Mutating a minibinder against a fungal nitrilase

The target is a nitrilase from Sordariomycetes, possibly a single domain of it: MATSIKVAVIQAEPVWLDLAGSVKKACGLVAEAAKGGAKLVAFSEVWLPGYPAWIWARPVDPELQTRYIYNSLPVEGEAMEAIKATAKQHSIAVALGFSERSPSDSVYIAQAIISPQGELALHRRKVKPTHMERTIFGDGSGRDLTNVAEIDFGAEIGKLKVSVLACWEHTQPLLKYHSIS

The starting design is a minibinder of 72 residues: GDDRDRIIWIEFVDEDGVIKVDAEVSDDDDDDDAPHVIFVIVDDDDDDLRALILVELPRDDLSVIIAITFKR

The site is largely made of the target's beta strands. Binder strand 1 forms backbone hydrogen bonds with the target from Thr3 to Gln11, and binder strand 5 does the same from Lys161 to Leu165. Around these pairings the target offers nonpolar side chains, including Ile5, Val7, Val9 and Leu160, and a helical surface bearing Lys25, Glu32, Ala33 and Gly36. All structures and binding outcomes here are computed, not measured.

Round 1 mutates binder Asp14 to Leu, which, per the model, probably enhances recognition of the target. Both residues make the same backbone hydrogen bond with target Thr3. Nearby, binder Glu15 comes to rest against target Ala2, while hydrogen bonds from binder Asp16 to target Met1 and binder Arg50 to target Ser163 disappear. Leucine generally suits a strand better than aspartate does, so it may steady this end of the pairing. Leu14 enters the working design, the best version so far and the basis for the next comparison.

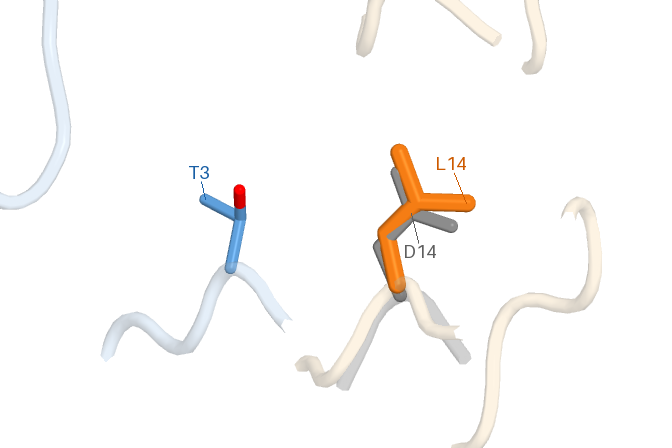
Asp14 to Leu beside target Thr3, with the old side chain in gray, the new one in orange and the target in blue. Dashes in these pictures mark polar contacts in a single prediction; the discussion ignores those that don't recur across predictions.

Round 2 mutates Ile10 to Phe, and the predicted change in binding is a decrease. The backbone bond to target Val7 survives, and the ring reaches target Val9. However, binder Phe12 leaves target Ile5, binder Arg59 leaves target Gln11, and binder Asp2 loses its salt bridge with target Lys25. Making room for the ring may cost more than the new contacts return. Ile10 stays.

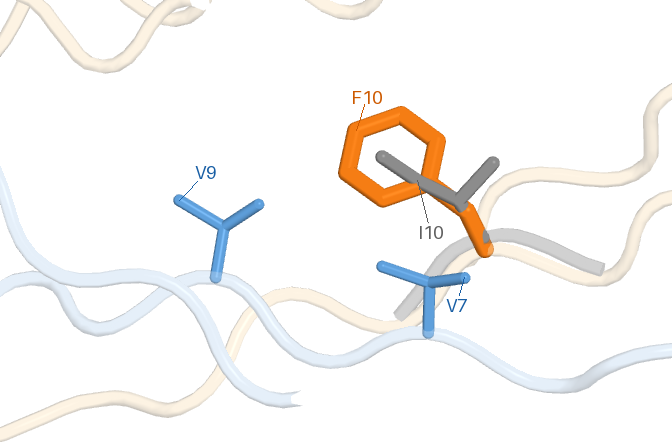
Ile10 to Phe, with target Val7 and Val9.

In round 3, Ile10 to Leu appears detrimental to predicted binding. The backbone bond to target Val7 remains and nothing changes elsewhere, so the contacts do not explain the result. One possibility is that isoleucine, which branches at its beta carbon, favors the extended strand more than its isomer does. The mutation is dropped.

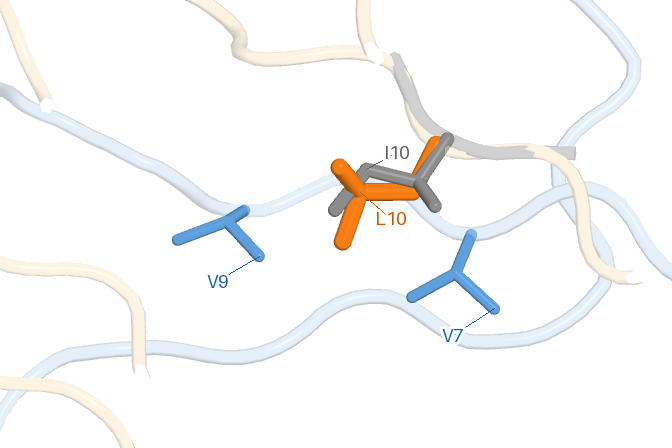
Ile10 to Leu, with target Val7 and Val9.

The round 4 variant, Ile10 to Tyr, shows a loss in computed affinity. Like phenylalanine, tyrosine keeps the bond to target Val7 and touches Val9, while the same contacts of binder Asp2, Phe12 and Arg59 vanish. A new backbone bond between binder Ser63 and target Glu45 does not seem to compensate. All three replacements lack beta branching, which may be why the model prefers Ile10, and it is retained.

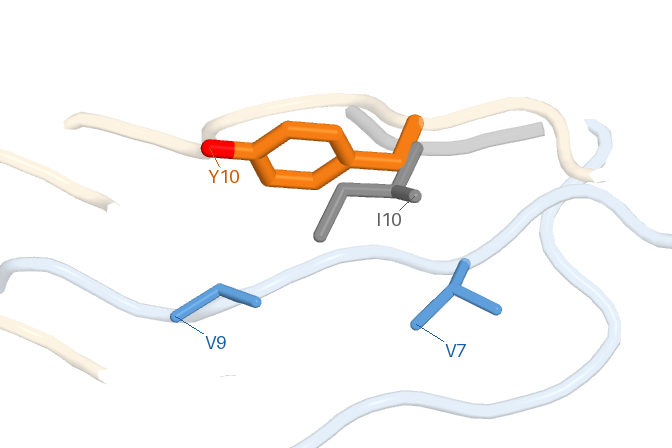
Ile10 to Tyr, with target Val7 and Val9.

Round 5 mutates Phe70 to Asn, and from what the model says, this likely diminishes binding greatly. The phenylalanine on strand 5 lies against target Thr3, Ile5 and Leu160, spanning both stretches with which the binder pairs. Asparagine holds no lasting contact. A small polar amide is probably poor cover for this mostly nonpolar patch, even with binder Leu14 now reaching target Leu160 and binder Asp48 forming a salt bridge with target Lys161. Phe70 stays.

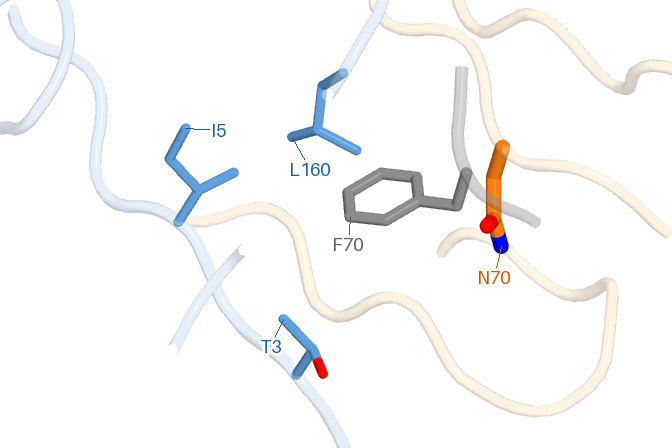
Phe70 to Asn, with target Thr3, Ile5 and Leu160.

If Asp61 is mutated to Thr, as in round 6, binding is expected to go down. The aspartate only grazes target Trp168 and Thr171, and threonine has no persistent partner. Binder Arg59 also loses its packing against target Gln11. These small differences offer no clear explanation, and the working design keeps Asp61.

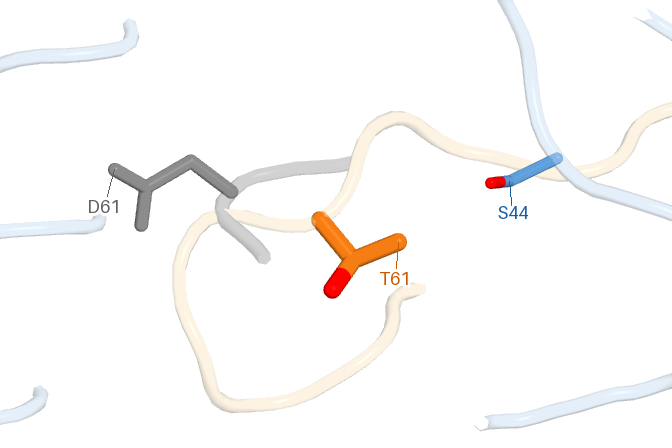
Asp61 to Thr near target Ser44, with the old binder laid onto the new pose.

Round 7 combines Ile8 to Met with Phe70 to Leu, and per the model the pair probably leaves recognition of the target intact. Met8 keeps the backbone bond to target Val9 but gives up the packing against it. Leu70 still meets target Leu160, though no longer Thr3 or Ile5. The contrast with asparagine suggests that nonpolar character matters more at position 70 than a ring does, although the two mutations could be offsetting each other. Neither is carried forward.

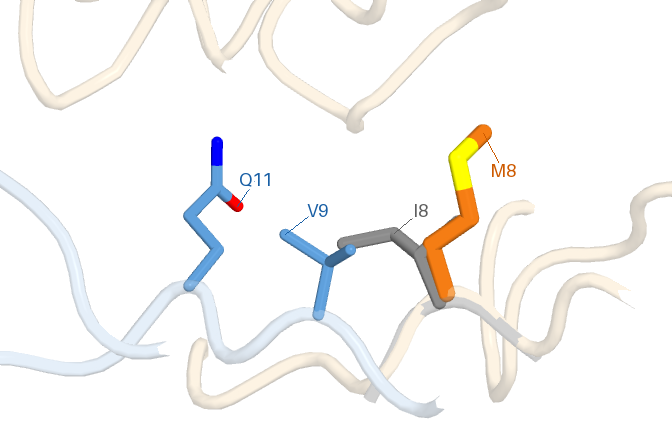
Ile8 to Met, with target Val9 and Gln11.

Round 8 mutates Arg4 to His, with essentially no change in predicted binding. Either residue at this loop position merely brushes target Gln11, so there seems to be little interaction to gain or lose. Arg4 remains.

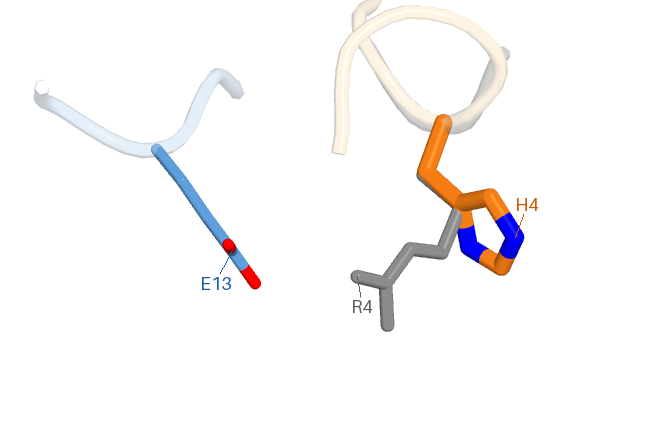
Arg4 to His, with target Glu13.

In round 9, Phe12 to Thr together with Ile68 to Ala appears strongly detrimental to modelled binding. Thr12 keeps the strand pairing with target Ile5 and adds a hydrogen bond to its backbone, but the ring's packing against Ile5 and Val7 is gone. Ala68 loses target Leu160 and only skims Lys161. Binder Phe70 also leaves Leu160, and binder Ala67 loses its backbone bond to target Ser163. Removing nonpolar bulk from both strands probably loosens the interface, though the damage cannot be assigned to either mutation alone. Both are discarded.

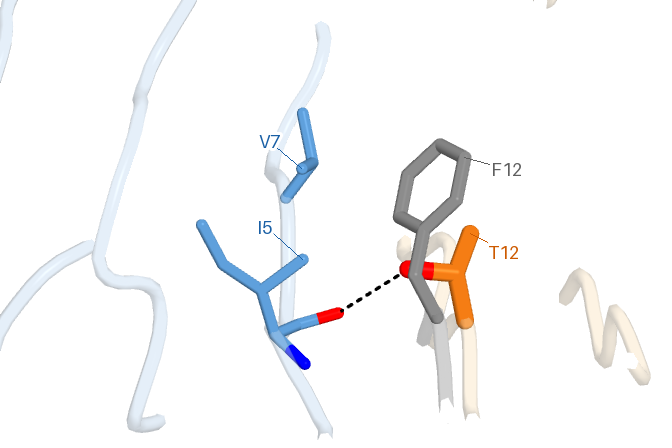
Phe12 to Thr, with target Ile5 and Val7.

The round 10 variant, Ile8 to Val, shows a gain in computed affinity. Valine keeps the backbone bond to target Val9 but no longer packs against it. Binder Val55 also loses Val9, and binder Phe70 loses target Ile5. In exchange, binder Arg59 hydrogen bonds to the backbone of target Gln11, and binder Leu62 meets target Cys167. Valine is still beta-branched but one carbon smaller, so it may preserve the strand while letting its neighbors settle differently. Val8 joins Leu14 in the working design.

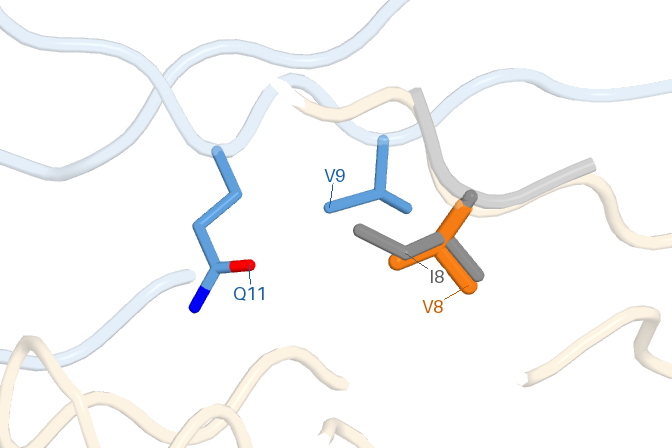
Ile8 to Val, with target Val9 and Gln11.

Round 11 mutates Leu57 to Tyr, which the model says is likely to diminish binding sharply. Leucine on strand 4 rests against target Gln11, whereas tyrosine lies against Ser44, and the binder shifts on the target. The contacts just gained by binder Arg59 and Leu62 are lost, as is the packing of Leu62 against target Ser44. The larger ring plausibly cannot fit without displacing its surroundings. Leu57 stays.

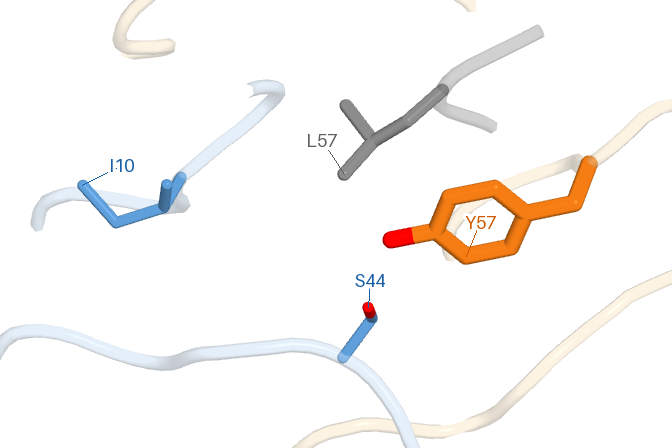
Leu57 to Tyr near target Ile10 and Ser44, with the old binder laid onto the new pose.

If Glu15 is mutated to Tyr, as in round 12, binding is predicted to fall. Glutamate on strand 1 sits against target Ala2, while tyrosine makes only glancing contact with Met1 and Ala2. Farther away, binder Leu62 loses target Ser44 and Cys167, and binder Val64 loses Ala166, although binder Pro35 and Val55 gain contacts. The tip of the target chain may offer too little surface for a ring. Glu15 is kept.

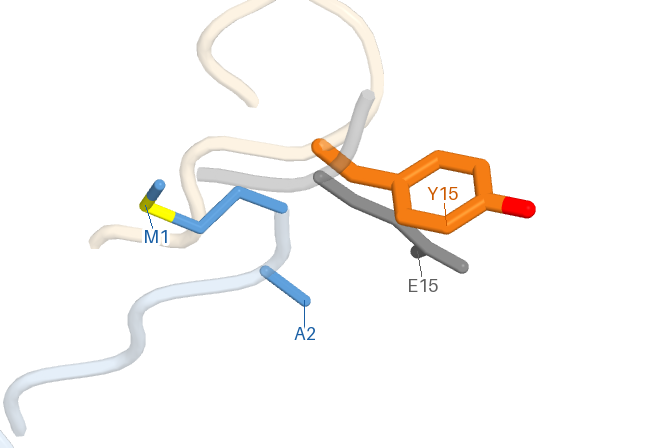
Glu15 to Tyr, with target Met1 and Ala2.

Round 13 pairs Ile7 to Gln with Asp61 to Glu, which, per the model, probably impairs recognition of the target. Gln7 keeps contact with target Ile10 and Glu32, trades Ala8 for Ala33, and hydrogen bonds to the backbone of Leu29. Binder Asp61 by now has a backbone bond with target Glu169, which Glu61 loses, only brushing target Lys176. Either placing a polar amide among nonpolar groups or losing that bond could be responsible. Neither mutation is kept.

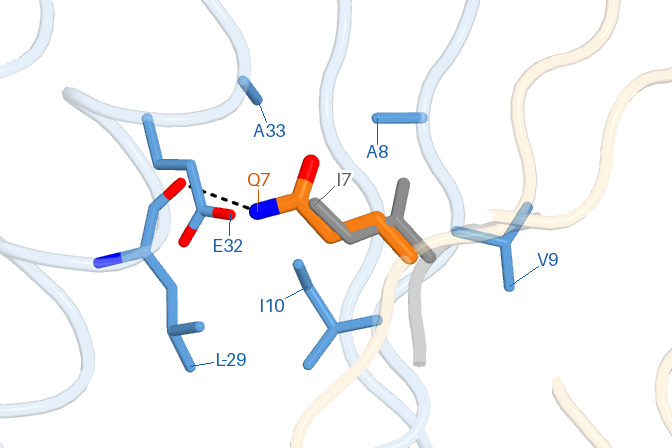
Ile7 to Gln, with target Ala8, Val9, Ile10, Leu29, Glu32 and Ala33.

Round 14 combines Val13 to Thr with Ala34 to Asn, and the predicted change in binding is an increase. Threonine has nearly the shape of valine but carries a hydroxyl, and packing against target Ser4 becomes a hydrogen bond. In a binder loop, Asn34 lightly touches target Gln11 where alanine had no stable contact, and its neighbors Asp33 and Pro35 now engage Gln11 too. Binder Ile66 gains target Val9, while binder Arg59, Leu62 and Val64 give up some contact. Better polar matching at either site could explain the gain, and both mutations enter the working design.

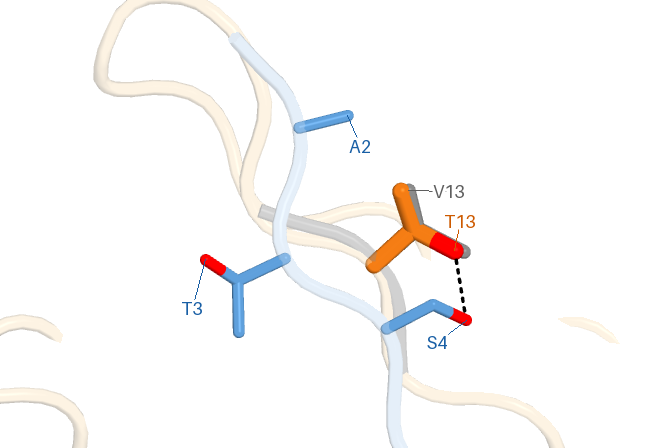
Val13 to Thr, with target Ala2, Thr3 and Ser4.

In round 15, Phe12 to Leu with Ala67 to Arg appears highly detrimental to predicted binding. Both positions keep their backbone bonds, to target Ile5 and Ser163 respectively, but leucine does not reproduce the ring's packing against target Ile5 and Val7, and arginine adds no contact. Binder Asp33, Pro35 and Arg59 lose contacts with target Gln11 as binder His36 takes it up. This second large loss involving Phe12 suggests that its ring matters, though neither round isolates it. Both mutations are dropped.

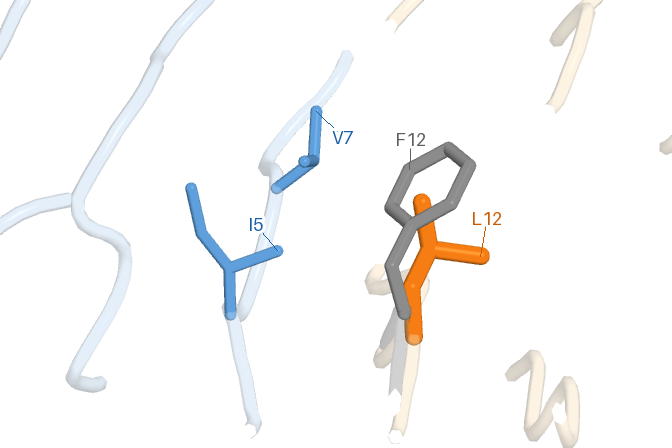
Phe12 to Leu, with target Ile5 and Val7.

The round 16 variant, Trp9 to Tyr, shows a loss in computed affinity. Tyrosine touches the same target residues, Lys6, Ala8, Ala33 and Gly36, and adds Ala38, so the local contacts do not explain the loss. The broader tryptophan may fill the space between strand and helix better. Despite gains elsewhere, binder Ile66 and Ile68 also lose target Val9 and Val162, respectively. Trp9 stays.

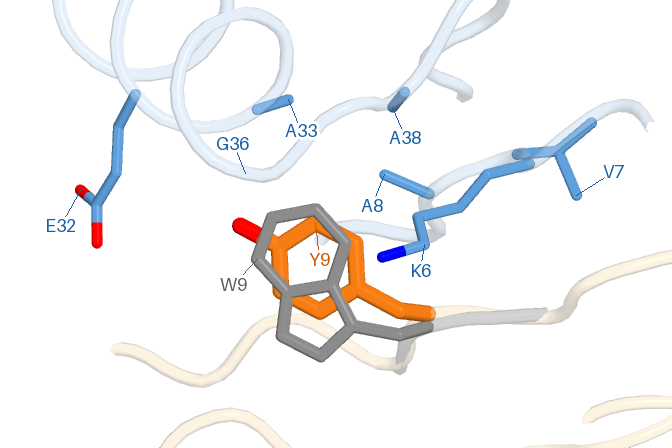
Trp9 to Tyr, with target residues including Lys6, Ala8, Ala33, Gly36 and Ala38.

The best design overall comes from round 14 and is predicted to bind far better than the start, with a confidently modelled interface. It carries Ile8 to Val, Val13 to Thr, Asp14 to Leu and Ala34 to Asn.

Its sequence is: GDDRDRIVWIEFTLEDGVIKVDAEVSDDDDDDDNPHVIFVIVDDDDDDLRALILVELPRDDLSVIIAITFKR

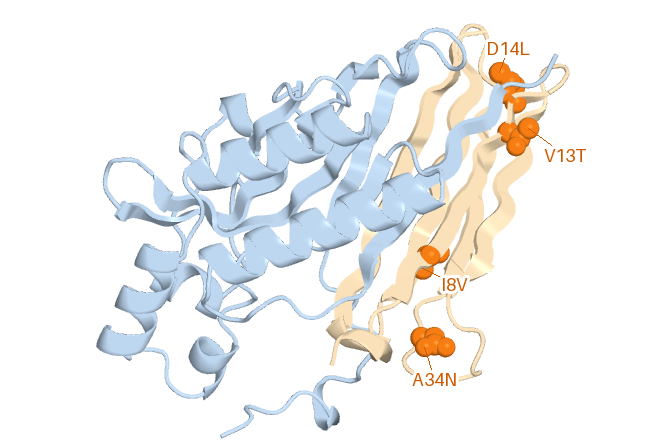
The final complex, with the target in pale blue, the binder in pale orange and the side chains that differ from the start as orange spheres.

Against this target, the predictions favor a binder that pairs backbone to backbone through strands 1 and 5 and covers the adjoining nonpolar surface. On strand 1 they favor beta-branched residues at Val8 and Ile10, a broad ring at Trp9, leucine over aspartate at position 14 and, on evidence from paired mutations, Ile7 and Phe12. On strand 5 they favor a sizable nonpolar side chain at position 70, and probably 68, against target Leu160. Polar Thr13 by target Ser4 and Asn34 by target Gln11 are favored as a pair, and binder Glu15 and Asp61 fare better than the replacements tried. The changes to avoid are rings at binder positions 10, 15 and 57, and swapping the large nonpolar residues that cover target Ile5, Val7 and Leu160 for small or polar ones.